A tyrosine on one of the target's helices is the landmark of this site, with a short strand and a lysine-rich helix nearby. The target is a PIG-L family deacetylase from Bacillota, and our binder is a 91-residue miniprotein. Every complex here is a computed model, and every outcome a prediction, not a measurement.

Here is the target: MYKEERKKYMENVLVIGAHPDDIELGCIGTVLKLKSAGKKIIYLVMTNGGNWEKKTYIDRLCETKNAVNSVNFDEVIIGNIKDGHLLHNPKTIDYLSNIIKKYEIDTVLCQYFKDSHQDHVNVGLSAISISSICENLLFYESLTSTEFIPNLFIDISDFEEQKKSLLRKYTSQIEKYKKRNQNLLSYIEAKDKLNGIKSCSNYSEGLMIYKMKG

And here is the starting binder: MKLAKLIVKRVDSDADEGDNKMLEVNAYEDEYGLVRVRLNASEGSPLPSDIILDFDNIEDAIEAVKEIIEESKEALRRHGINKIESTLKIY

Folding the sequences together gives this model.
Amino acid sequence: MYKEERKKYMENVLVIGAHPDDIELGCIGTVLKLKSAGKKIIYLVMTNGGNWEKKTYIDRLCETKNAVNSVNFDEVIIGNIKDGHLLHNPKTIDYLSNIIKKYEIDTVLCQYFKDSHQDHVNVGLSAISISSICENLLFYESLTSTEFIPNLFIDISDFEEQKKSLLRKYTSQIEKYKKRNQNLLSYIEAKDKLNGIKSCSNYSEGLMIYKMKG
Amino acid sequence: MKLAKLIVKRVDSDADEGDNKMLEVNAYEDEYGLVRVRLNASEGSPLPSDIILDFDNIEDAIEAVKEIIEESKEALRRHGINKIESTLKIY
Repeated sequence: MYKEERKKYMENVLVIGAHPDDIELGCIGTVLKLKSAGKKIIYLVMTNGGNWEKKTYIDRLCETKNAVNSVNFDEVIIGNIKDGHLLHNPKTIDYLSNIIKKYEIDTVLCQYFKDSHQDHVNVGLSAISISSICENLLFYESLTSTEFIPNLFIDISDFEEQKKSLLRKYTSQIEKYKKRNQNLLSYIEAKDKLNGIKSCSNYSEGLMIYKMKG
Repeated sequence: MKLAKLIVKRVDSDADEGDNKMLEVNAYEDEYGLVRVRLNASEGSPLPSDIILDFDNIEDAIEAVKEIIEESKEALRRHGINKIESTLKIY
């Protein structure tokens, strides 16, 4: 059997979140779909989370590790930046650039830079700063994103249940919203359903293309 | 480039030498200046499985490893494991 050389898009993907669970909330369905298509996925979370006083460092590492283990990412990188201290500066840009070079990243998925949380703003702007050394940059939505208007919808109907299963592993976040009389999983499912309506599918994740090579 | 290796083990009278290791920490610096810390967890470790951490500099990696080691020792003490020894090798 002969297989003709195919145009290769999104082969080595770096998915970036400022905090634990950002990626799962915003684009894990897209990531699961890319993984199911045989793409290499490097998972990067820049900070150790926001509630250090309530959990030990080991407890936070275990929560993140337990959440991501079932996906079989090609690499999981957990950063050491304190929550609220992620900056758009040369140090952050050099760090991301070195990861892009090391793993031959062609595609970056990052949270959108218009946001009420300073860490989200700064990681999004840092992704823009490194966009010259990769082929594709796309933004995913955070809970706190503003002016997020998707121009790409990824049909994740086959991955919605797996996405919810992964989110359930962040039990501290689920309980946090429950204490606020909010159901985080129902909210995310509703958002994915609304994106599905906009894109002729049962469930979708919305992305904003910053740069994509044709 | 390998930078350091740290082994944390129980000092039990009944343990075979190979069976008393609980946590192994290996630190490397790669050609791009990234510092990778691999935490390998053995049976009885406070970690559920192996963990890979990546840092943009060695100073942050050292601070994180120190914190992880202290939390590991404290967690083991809460479970009655008080005879703990650590061995550090610098390359």

The binder's helix 1 gathers around that tyrosine, target Y57. Its strand 4 lies by target L61, I77 and I78, while its D30, Y32, L34 and R36 face the helix bearing target K102. Each step makes one change to the working design, the best so far.

We begin in a binder loop with D56Q, which is predicted to be tolerated. The aspartate rests against target K91; glutamine keeps that contact and also reaches Y95. Binder D60 picks up a salt bridge to K91, perhaps covering for the missing charge. With no net gain, we keep aspartate.

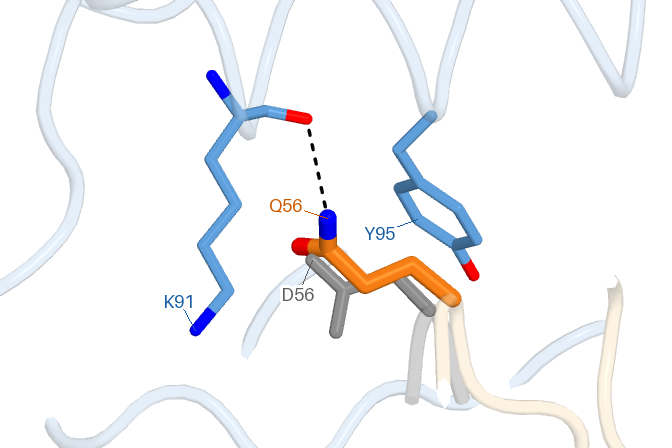
D56Q beside target K91 and Y95, with the old side chain gray, the new one orange and target residues blue. Throughout, dashed lines are the polar contacts of just the one model drawn; the text follows the consensus of the predictions, so the two can differ.

On strand 4, I52V comes out behind in the prediction. Isoleucine only grazes target E75, V76 and I78, yet with valine, one carbon smaller, the binder cannot be placed reliably. Such light contacts don't explain the loss. Isoleucine stays.

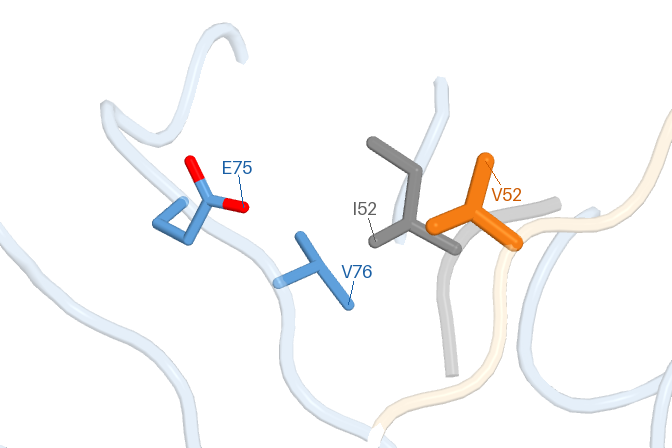
I52V near target E75 and V76.

Back in the loop, D56V is predicted to make little difference. Valine trades target K91 for Y95, a reasonable neighbour for a nonpolar group. The binder shifts, its L34 reaching target K102 and its R36 losing a hydrogen bond to target Y103. We leave this change behind.

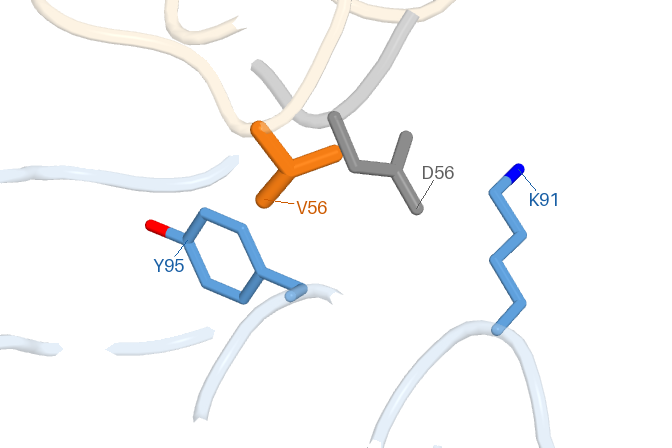
D56V with target K91 and Y95.

In helix 1, I68V is predicted to diminish binding. Isoleucine lies against target Y57, and the valine variant has no dependable modelled position. A shorter side chain may cover that ring less well, and we retain isoleucine.

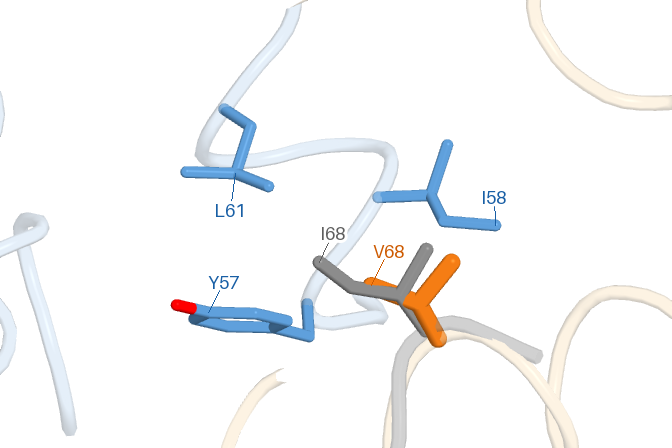
I68V facing target Y57, I58 and L61.

Now D56E, which is predicted to be severely damaging. Aspartate touches target K91, whereas glutamate leaves the whole arrangement uncertain. Charge alone can't be the reason, since aspartate shares it, nor length alone, since glutamine is tolerated. The contacts offer no answer, and the change is dropped.

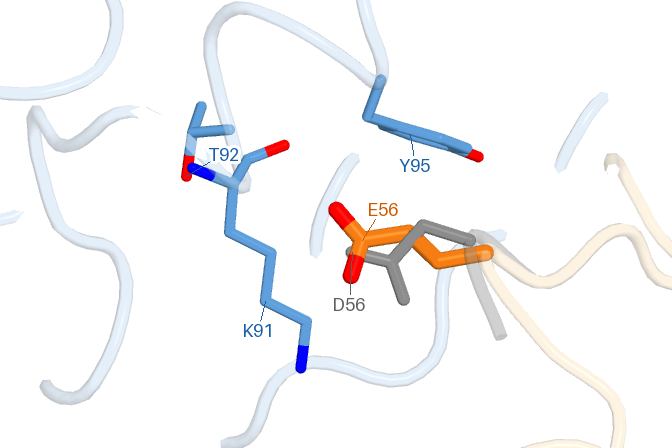
D56E alongside target K91, T92 and Y95.

On strand 3, R36A comes out far behind in the prediction. Arginine hydrogen-bonds to target Y103, despite sitting near the positive charge of K102. Alanine removes both the possible repulsion and the bonding group, and no convincing complex emerges. The long polar side chain seems worth its cost, so it stays.

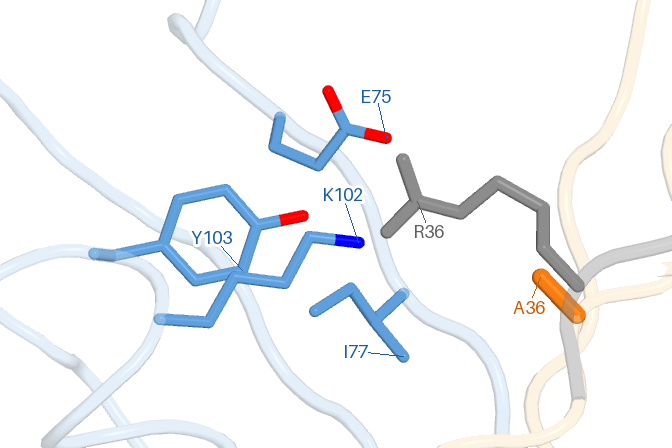
R36A among target E75, I77, K102 and Y103.

The next step, L53P on strand 4, is predicted to diminish binding sharply. Leucine nestles against target L61 and I78; with proline, the binder's placement is unresolved. Proline lacks a backbone NH and restricts the chain's shape, so it probably disturbs the strand as well as the packing. We discard it.

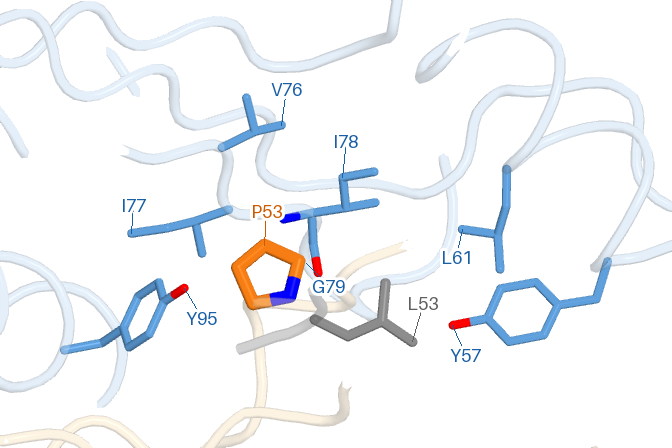
L53P laid onto the earlier design's pose, with target residues including Y57, L61 and I78.

R36Y, on strand 3, is predicted to be strongly damaging. Arginine's bond to target Y103 gives way to a model too uncertain to read. Since alanine also fares poorly, bulk evidently isn't enough, and arginine's charge or flexible reach may be what counts. The working design is unchanged.

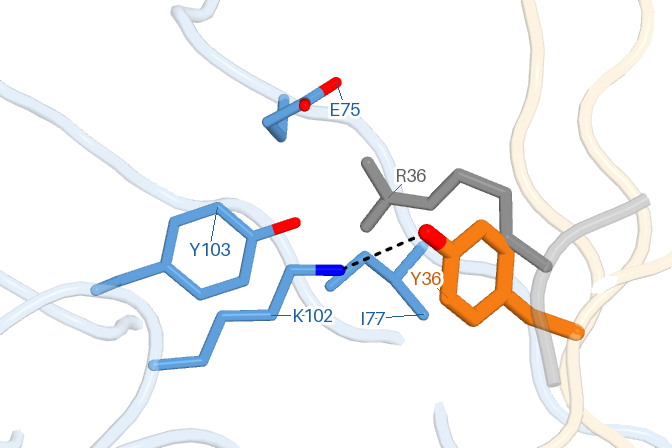
R36Y with target E75, I77, K102 and Y103.

In the loop again, D56S comes out about level in the prediction. Serine touches target Y95 instead of K91, and binder D60 again pairs with that lysine. An acid at 56 thus looks dispensable, though nothing is gained and aspartate remains.

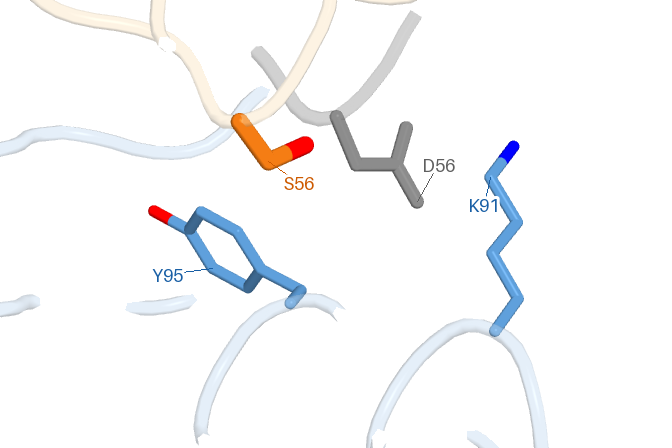
D56S next to target K91 and Y95.

On strand 4, L53I is predicted to boost binding greatly. Leucine meets target L61 and I78; isoleucine keeps L61 and exchanges I78 for Y57. Binder P48 also reaches L61, although binder D50 loses a backbone hydrogen bond with target K65 and binder Y32 no longer leans on target N98. Isoleucine is the same size as leucine but branches closer to the backbone, which generally favors strands and plausibly fits this hydrophobic patch better. This becomes the working design.

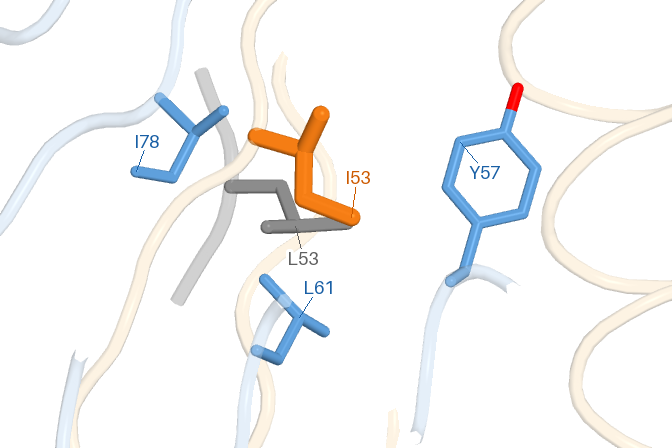
L53I with target Y57, L61 and I78.

From there, the loop change Y32D is predicted to be damaging. Tyrosine makes a backbone hydrogen bond with target N98 and lies along K101 and K102. Aspartate merely brushes N98, binder D30 loses its salt bridge to K102, and binder L34 parts from target N98 and I99. You might expect lysines to welcome an acid, but their long carbon chains appear to prefer a ring here. Tyrosine stays.

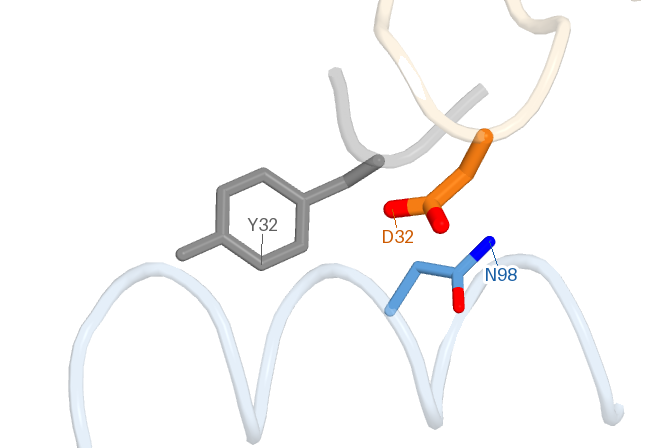
Y32D near target N98, with the old binder laid onto the new pose.

We revisit I52V, now with I53 beside it, and it is predicted to diminish binding. In this design either residue pairs backbone to backbone with target V76 and I78 and touches I77. Only the neighbouring binder I51 loses a contact, with target K65. Thinner packing may be responsible, though the contacts say little. We keep isoleucine.

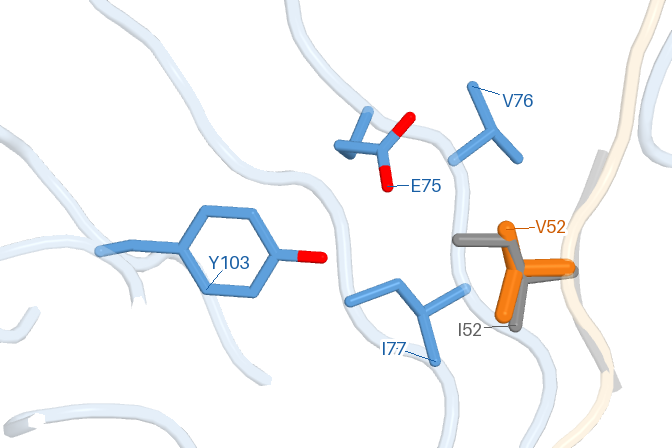
I52V with target E75, V76, I77 and Y103.

In helix 1, E71G is predicted to be tolerated. Glutamate sits against target T56, Y57 and I58 and hydrogen-bonds to the backbone of Y57 and I58; glycine just skims K55 and I58. New contacts elsewhere, including binder F55 with target W52, may offset the loss. The change is not carried forward.

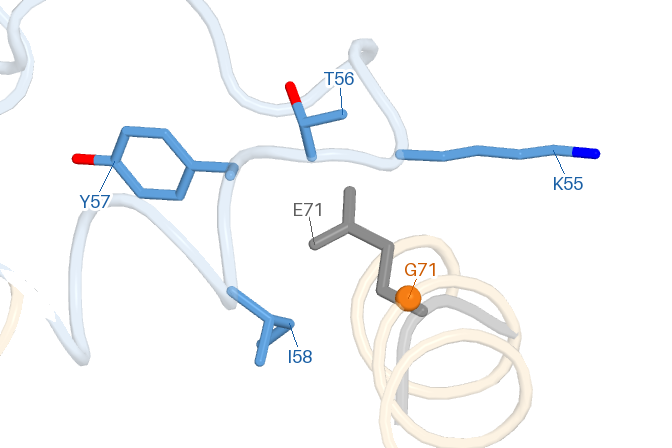
E71G beside target K55, T56, Y57 and I58.

On the same helix, A64S comes out behind in the prediction. Alanine's methyl group touches target Y57, while serine holds no consistent contact with the target. A hydroxyl is probably a poor match for this nonpolar spot, so alanine remains.

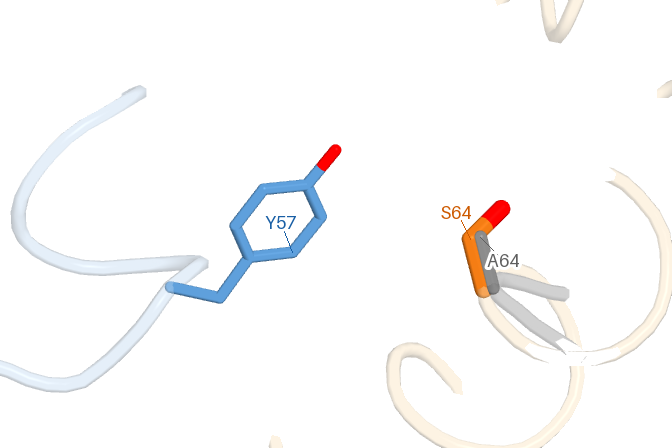
A64S opposite target Y57.

One turn along, E67W is predicted to leave binding about the same. Glutamate rests on target Y57; tryptophan instead lies against target W52 and E53 and hydrogen-bonds to their backbone. Binder I68 also loses Y57, so the new patch may simply replace the old. We stay with glutamate.

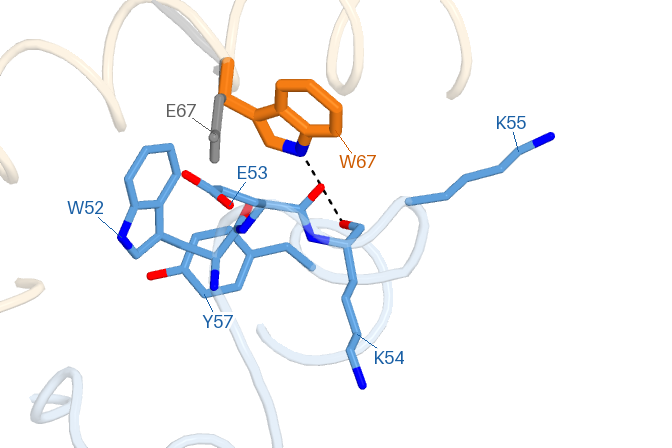
E67W with target W52, E53, K54, K55 and Y57.

On strand 4, D50G is predicted to be advantageous. Aspartate and glycine alike make only glancing contact with target K65 and V76, so the contacts don't explain the gain. Glycine might ease the backbone's entry into the strand, but that is conjecture. It joins the working design.

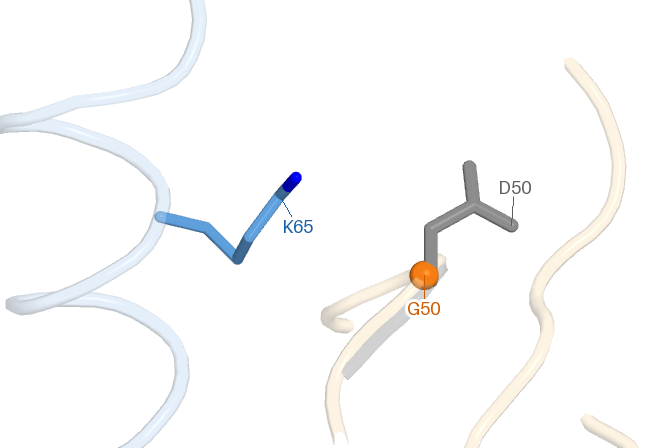
D50G near target K65.

The best design overall therefore carries L53I and D50G. It comes out far ahead of the start in the prediction, with a confidently modelled interface.

Its sequence is: MKLAKLIVKRVDSDADEGDNKMLEVNAYEDEYGLVRVRLNASEGSPLPSGIIIDFDNIEDAIEAVKEIIEESKEALRRHGINKIESTLKIY

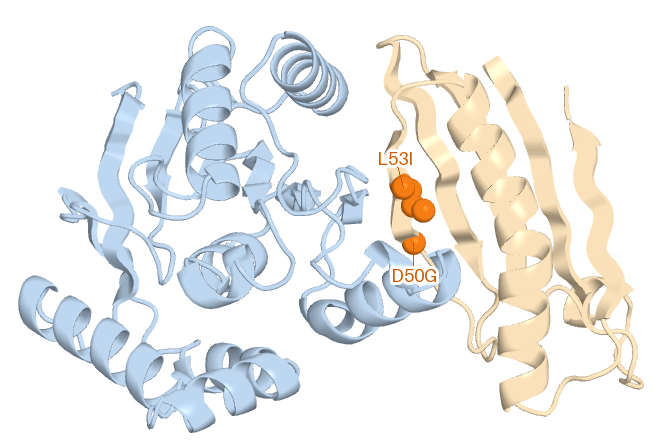
The final complex, with the target pale blue, the binder pale orange and the changes D50G and L53I marked by orange spheres.

So what does this target want? The predictions favor a binder strand that pairs with the backbone of target V76 and I78, with isoleucine at binder 52 against target I77 and isoleucine at 53 against target Y57 and L61. They favor glycine over aspartate at 50, and nonpolar cover for target Y57 from binder A64 and I68. At the lysine-rich helix, they favor keeping the ring of binder Y32 along target K101 and K102, and binder R36 within reach of target Y103.

Binder positions 67 and 71 each accept the one substitution tried, and 56 accepts several neutral residues. What the predictions disfavor in the binder is proline at 53, shortening to valine at 52 or 68, serine at 64, aspartate at 32, glutamate at 56, and alanine or tyrosine in place of R36.